Target, dihydrofolate reductase from a Bacteroidota bacterium: MLIIISAIGSNHIIGNGDGLPWHIPSEYDQFLGYVKDQTVLMGRRSYEIFKSDMLPKRMVVVSRSIKTDQASVLPSLPEALAYSKKFPEDVFICGGQSVYEESLQYADYMYLSFIKGEHQGNVFFPEFNKGEWSVELKEEHDEFVFVIYKRK

Starting minibinder: SLVDFLEELLRLMRREIKRILDYLDDDDDDAASAAGAARRRRARARLRRLYYLRYQVIKAYLRARRQ

Modelled complex:
Amino acid sequence: MLIIISAIGSNHIIGNGDGLPWHIPSEYDQFLGYVKDQTVLMGRRSYEIFKSDMLPKRMVVVSRSIKTDQASVLPSLPEALAYSKKFPEDVFICGGQSVYEESLQYADYMYLSFIKGEHQGNVFFPEFNKGEWSVELKEEHDEFVFVIYKRK
Amino acid sequence: SLVDFLEELLRLMRREIKRILDYLDDDDDDAASAAGAARRRRARARLRRLYYLRYQVIKAYLRARRQ
Repeated sequence: MLIIISAIGSNHIIGNGDGLPWHIPSEYDQFLGYVKDQTVLMGRRSYEIFKSDMLPKRMVVVSRSIKTDQASVLPSLPEALAYSKKFPEDVFICGGQSVYEESLQYADYMYLSFIKGEHQGNVFFPEFNKGEWSVELKEEHDEFVFVIYKRK
Repeated sequence: SLVDFLEELLRLMRREIKRILDYLDDDDDDAASAAGAARRRRARARLRRLYYLRYQVIKAYLRARRQ
């Protein structure tokens, strides 16, 4: 399965260029648990922010410039997806903004945490047509609302 | 039914997650001792394993609902 996973704040904020604009360990631990032993796919900036915290089976990075022996680097999202499909694990798309924007057309599911409160940032989750998605699970937490969307 | 069983399992796992989160949110002096720090590290490790297992149950639940 191809899954977009994201934490989304007020006004669709997902980051401030340096990382998450909030500190919510319960949501972060949920994210790390869900992607454990799976394929994680992300852009260069998100890779640099999150790489040391994750325990994936496979790390795939969309970049034309980065060189690393700790991830499979592909120059485009279509190539990264084609590579990831060779393996049996689920694929979690972990951002950033441009990767989410391009990935919306491909994802089977979205696992979204809607962060409570007001936050400031300059990186955004793309708008999506909720009419094209069904709510499969919705869970209220103290600091966020977790929603699983499935493409109709 | 399988769907009912998996829903109950998800509920029970969420209750255990909440219990661990409440323990970790307690601001007692655990960080002031090596034993307290070790207990908190073990609790966080258990929490991450529980989220991983819960993801596997969520997948089974979504599959069961489709049948």

All structures and binding effects here are computed estimates, and only experiments could confirm them.

## Variant 1

The predicted grip of the Tyr51→Asp + Arg54→His variant on the target loosens. No reliable placement emerges. In the template, here the starting binder, Tyr51 on helix 3 rests against target Asp29, Gln30 and Tyr34, and Arg54 forms a salt bridge with target Glu139. Aspartate might be repelled by Asp29, and mostly neutral histidine is a poor substitute for a positive charge.

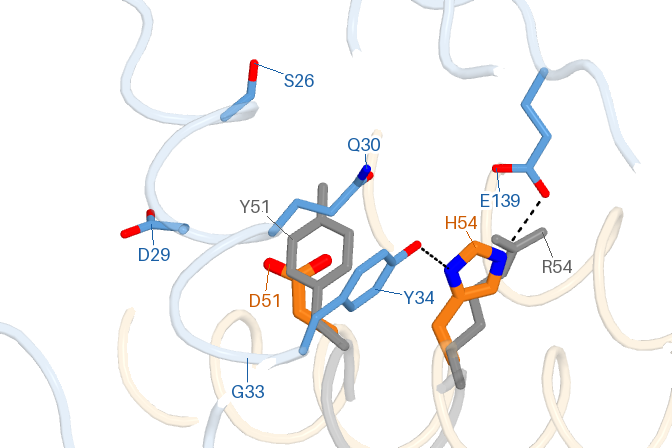
Tyr51→Asp + Arg54→His near target Asp29, Tyr34 and Glu139, with old side chains gray, new ones orange and target residues blue. Throughout, dashed lines are the polar contacts of just the one model drawn; the text follows the consensus of the predictions, so the two can differ.

## Variant 2

The binder bearing Tyr51→Val + Ile58→Thr is predicted to stick worse than the template. Its position is again uncertain. Valine lacks tyrosine's broad ring, and threonine puts a hydroxyl where isoleucine met the target's nonpolar Leu137 and Ile148. Either could be responsible.

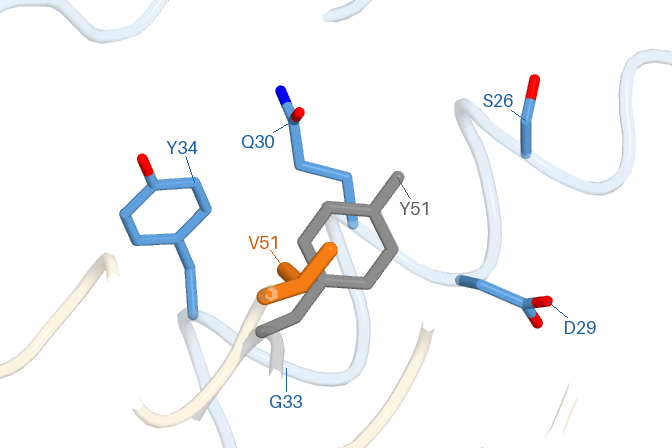
Tyr51→Val near target Asp29, Gln30 and Tyr34.

## Variant 3

With Arg65→Gln, the modelled grip is about the same. Arginine pairs with target Glu136 and hydrogen-bonds to its backbone, while glutamine only grazes it. Those bonds appear dispensable, and the template stays.

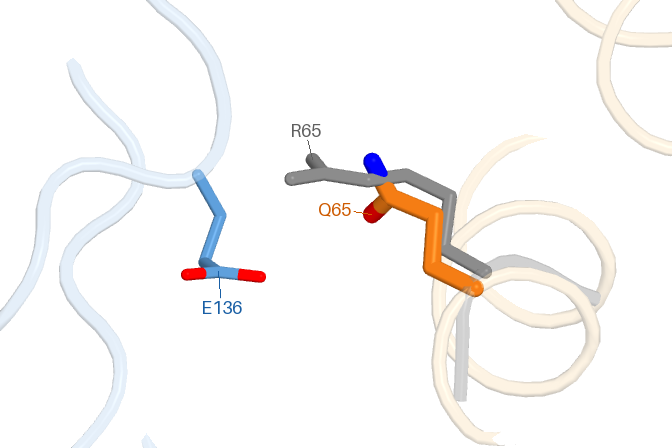
Arg65→Gln beside target Glu136.

## Variant 4

The computed grip of the Tyr55→His + Ile58→Leu variant tightens. Histidine gives up target Ile3 and Gln38, but stays against Tyr34, Phe92 and Tyr111, keeps the hydrogen bond to Asp90 and adds one to Tyr111. A polar ring plausibly suits this aromatic patch with polar edges. Leucine keeps target Ile148 and trades Leu137 for Tyr34. Neighboring contacts also shift, and neither mutation can be credited alone. Both enter the template.

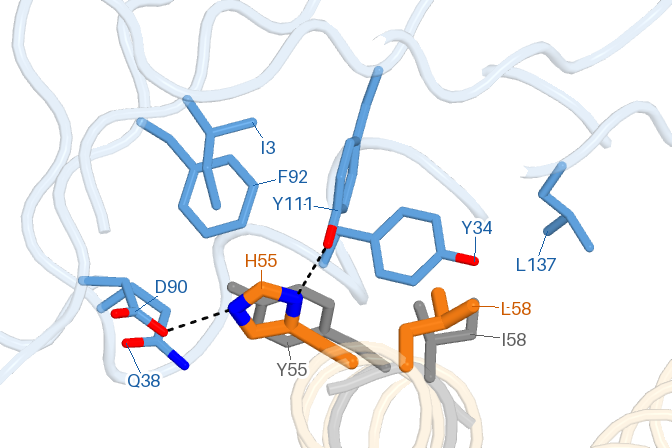
Tyr55→His + Ile58→Leu among target Tyr34, Asp90, Phe92, Tyr111 and Leu137.

## Variant 5

The binder bearing Leu62→Phe is expected to stick far better than the template. Phenylalanine retains leucine's contacts with target Tyr109 and Glu136 and also reaches Ile148, so the larger ring probably covers this surface more fully. Binder Arg65 loses its hydrogen bond to the target backbone. Phe62 is carried forward.

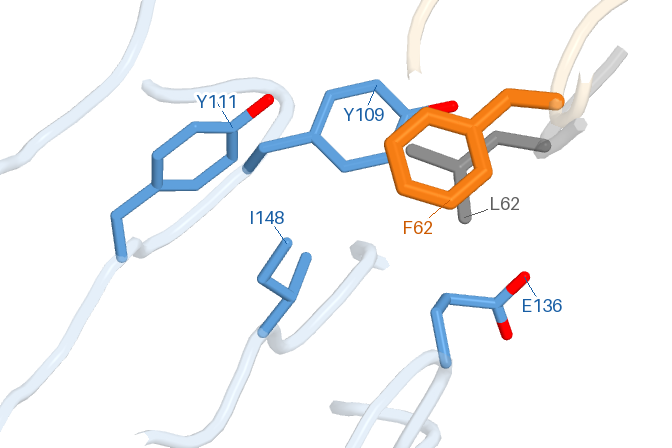
Leu62→Phe near target Tyr109, Glu136 and Ile148.

## Variant 6

With His55→Tyr + Leu58→Val, the predicted grip is far worse. The model cannot place the binder with any certainty. Tyrosine replaces the histidine that bonded to target Asp90 and Tyr111, and valine offers less reach toward Ile148. Since the starting binder accommodates Tyr55, valine or the combination is the likelier problem.

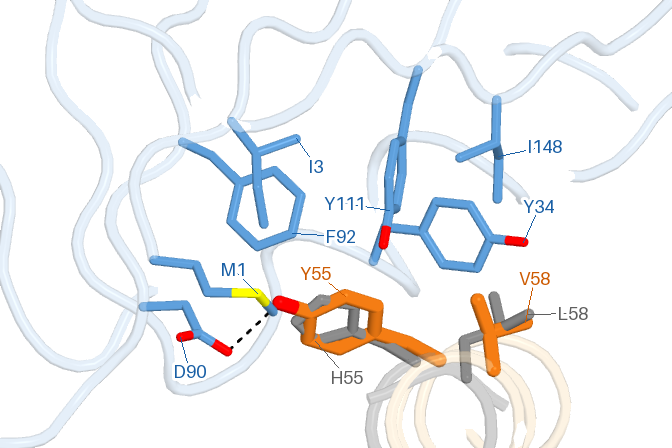
His55→Tyr + Leu58→Val near target Asp90, Tyr111 and Ile148.

## Variant 7

The modelled grip of the Tyr52→Arg + Phe62→Leu variant loosens sharply. Arginine gains a salt bridge to target Asp37, but the backbone hydrogen bond to Gly33 disappears. Leucine loses target Ile148, undoing the gain of variant 5, which probably explains much of the drop.

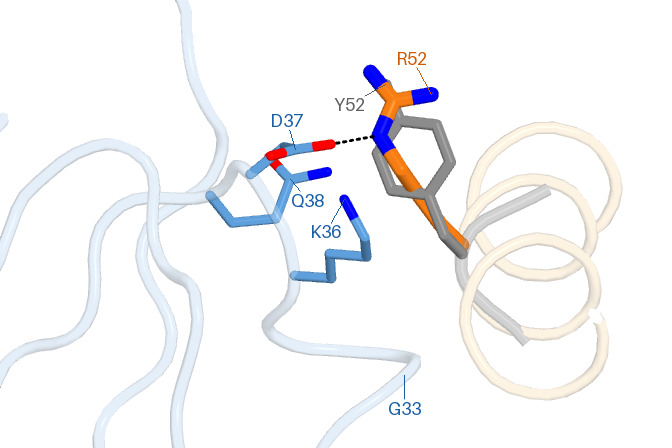
Tyr52→Arg near target Gly33, Lys36 and Asp37.

## Variant 8

The binder bearing Arg54→Phe + His55→Ser is predicted to stick far worse than the template. Phenylalanine forfeits the salt bridge and only brushes target Glu139 and Tyr34. Serine keeps Tyr34 but loses target Phe92, Tyr111 and Asp90, suggesting it is too small to span the aromatic patch. Either loss may matter.

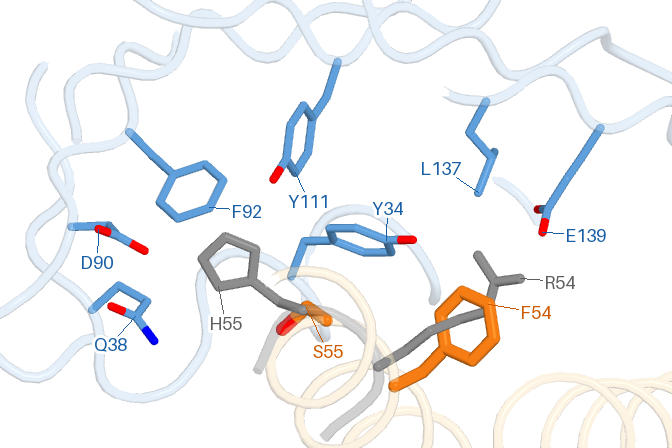
Arg54→Phe + His55→Ser near target Tyr34, Phe92, Tyr111 and Glu139.

## Variant 9

With Arg49→Glu + Tyr52→Ala, the computed grip is better. Arginine hardly meets target Lys36, which shares its charge, whereas glutamate lies against it and forms a salt bridge. Alanine drops target Asp37 but preserves the Lys36 contact and the backbone bond to Gly33. Charge matching is a plausible explanation, though not tested alone. Both mutations join the template.

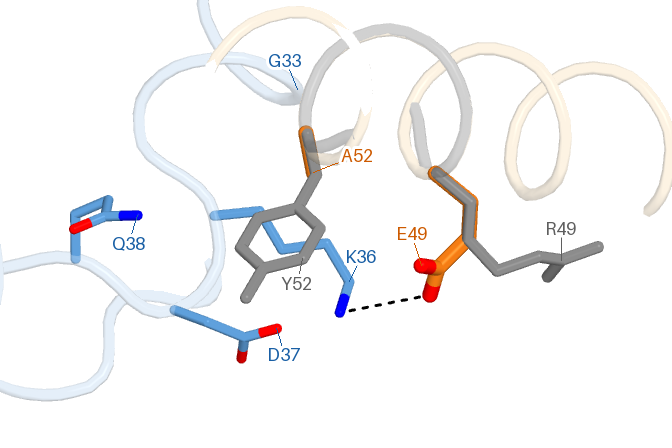
Arg49→Glu + Tyr52→Ala near target Gly33, Lys36 and Asp37.

## Variant 10

The predicted grip of the Glu49→Ile + Leu58→Val variant loosens greatly. Uncharged isoleucine cannot pair with target Lys36 and scarcely reaches it. Valine holds target Ile148 but loses Tyr34. Valine at 58 also featured in variant 6, hinting that it is too short, though the lost salt bridge may contribute.

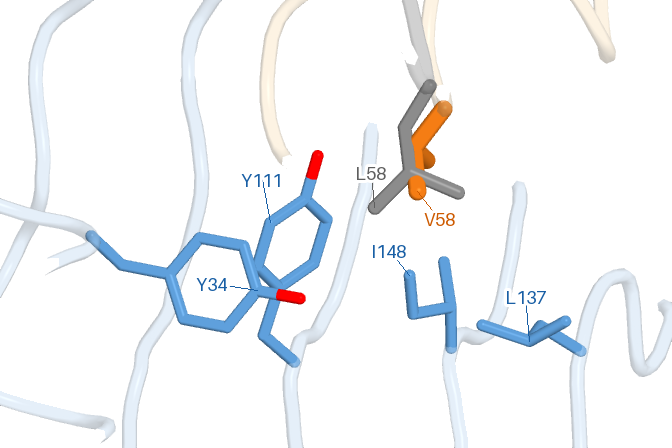
Leu58→Val near target Tyr34 and Ile148.

## Variant 11

The binder bearing Tyr51→Leu + Lys59→Ile + Phe62→Met is expected to stick far worse than the template. It settles in a different arrangement. Residue 51 moves from the target helix around Tyr34 to Met1, residue 59 abandons its Asp90 salt bridge for Ile148, and residue 62 leaves Tyr109, Glu136 and Ile148 for Gln30, Gly33 and Tyr34. The two rings and the lysine may together have fixed the orientation.

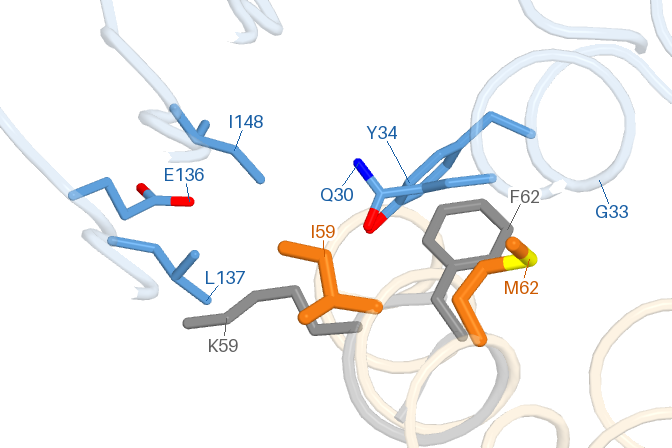
Lys59→Ile + Phe62→Met near target Gln30, Tyr34 and Ile148, with the old binder overlaid on the new pose.

## Variant 12

With Lys18→Arg + His55→Phe, the modelled grip is about the same. Neither residue at 18, on helix 1, holds a lasting target contact. Phenylalanine loses histidine's hydrogen bonds but spreads onto target Met1, Ile3 and Gln38 while keeping the aromatic patch. Wider packing seems to offset the lost bonds. The template keeps Lys18 and His55.

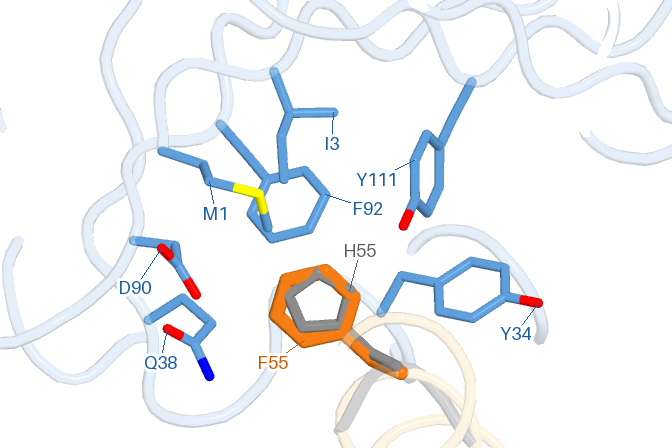
His55→Phe among target Met1, Ile3, Tyr34, Phe92 and Tyr111.

## Variant 13

The computed grip of the Arg54→Tyr + Leu58→Gly + Phe62→Leu variant loosens drastically. No dependable binding position is found. Tyrosine removes the charge facing target Glu139, and the other mutations shrink both side chains covering Ile148, probably a costly loss. Glycine may also destabilize the binder's helix.

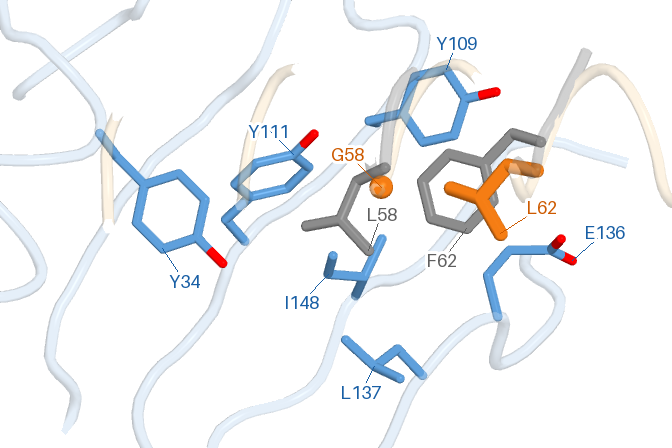
Leu58→Gly + Phe62→Leu near target Tyr34, Tyr109 and Ile148.

## Variant 14

The binder bearing Glu7→Arg is predicted to stick as well as the template. Neither side chain at this helix 1 position engages the target steadily, which likely explains why reversing the charge matters so little. Glu7 stays.

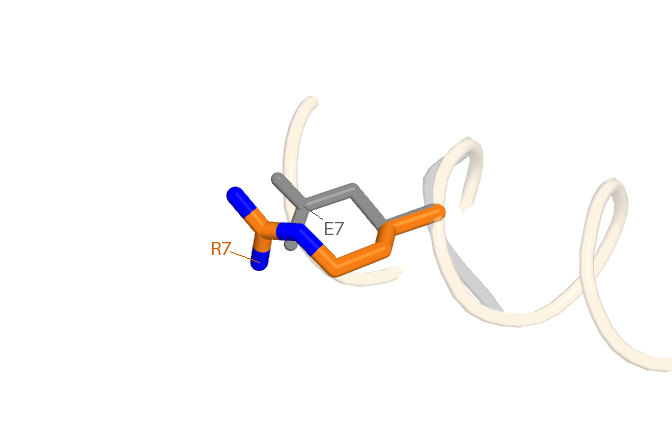
Glu7→Arg, with no target residue close enough to draw.

## Variant 15

With Glu16→Gln + Glu49→Asp + Arg54→Tyr, the expected grip is about the same. Position 16 has no stable target contact either way. Aspartate preserves the salt bridge to target Lys36. Tyrosine lies against target Glu139 and hydrogen-bonds to it, while binder Arg14 takes over the charge pairing. Tyr54 thus seems tolerable, pointing to the other mutations in variant 13. The template is unchanged.

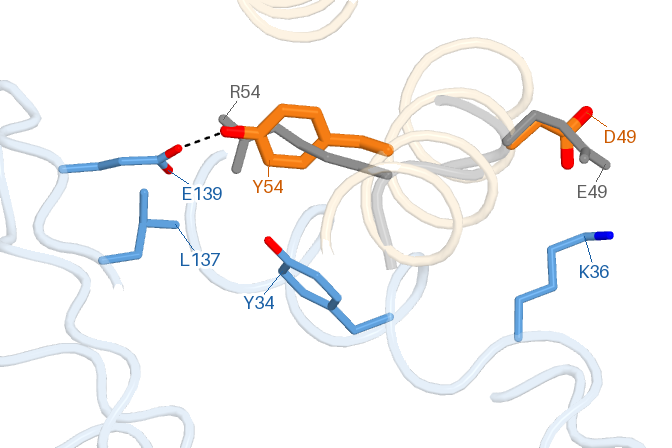
Glu49→Asp + Arg54→Tyr near target Lys36 and Glu139.

## Variant 16

The predicted grip of the Arg14→Met + Arg54→Lys + Arg66→Glu variant tightens. Methionine stays against target Glu139 but loses the bond to Glu140's backbone. Lysine keeps the Glu139 salt bridge and adds a hydrogen bond to target Tyr34, which binder Leu58 no longer contacts. Glutamate exchanges a hydrogen bond to target Tyr109 for a salt bridge with Lys150, a charge that suits it better than arginine. Individual contributions are unresolved, and all three are kept.

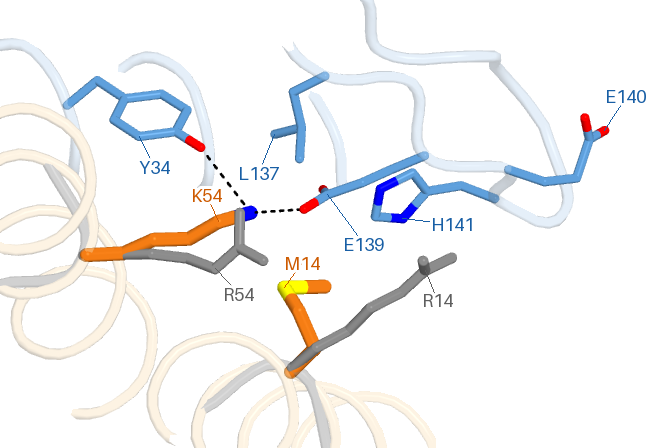
Arg14→Met + Arg54→Lys near target Tyr34, Glu139 and Glu140.

## Final design

Variant 16 is the best overall, with a confidently modelled interface and far better predicted binding than the start. It carries Arg14→Met + Arg49→Glu + Tyr52→Ala + Arg54→Lys + Tyr55→His + Ile58→Leu + Leu62→Phe + Arg66→Glu.

Final sequence: SLVDFLEELLRLMMREIKRILDYLDDDDDDAASAAGAARRRRARARLRELYALKHQVLKAYFRAREQ

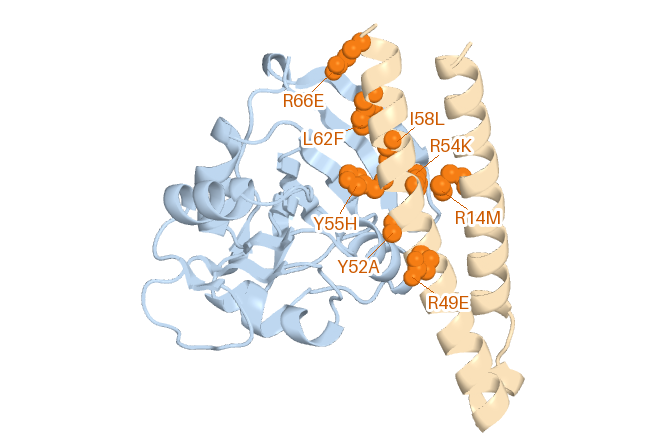
The final complex, with the target pale blue, the binder pale orange and side chains differing from the start as orange spheres.

## What this target wants

Binder helix 3 carries most of the interface. The predictions favor phenylalanine at 62 against target Tyr109 and Ile148, the clearest single gain, with leucine beside it at 58. They favor a ring at 55, histidine or phenylalanine, against target Tyr34, Phe92 and Tyr111, and keeping Tyr51 on the target helix. Alanine suffices at 52.

Around this core, the favored design matches charges: acidic residues at 49 and 66 face target Lys36 and Lys150, while lysines at 54 and 59 face Glu139 and Asp90, although tyrosine can serve at 54. Binder Arg44 and Arg48 pair with target Asp29 but were never varied. Positions 7, 16, 18 and 65 appear tolerant of the substitutions tried.

The predictions disfavor replacing Tyr51 or Phe62, serine at 55, and valine, threonine or glycine at 58, though most of this evidence comes from combined mutations.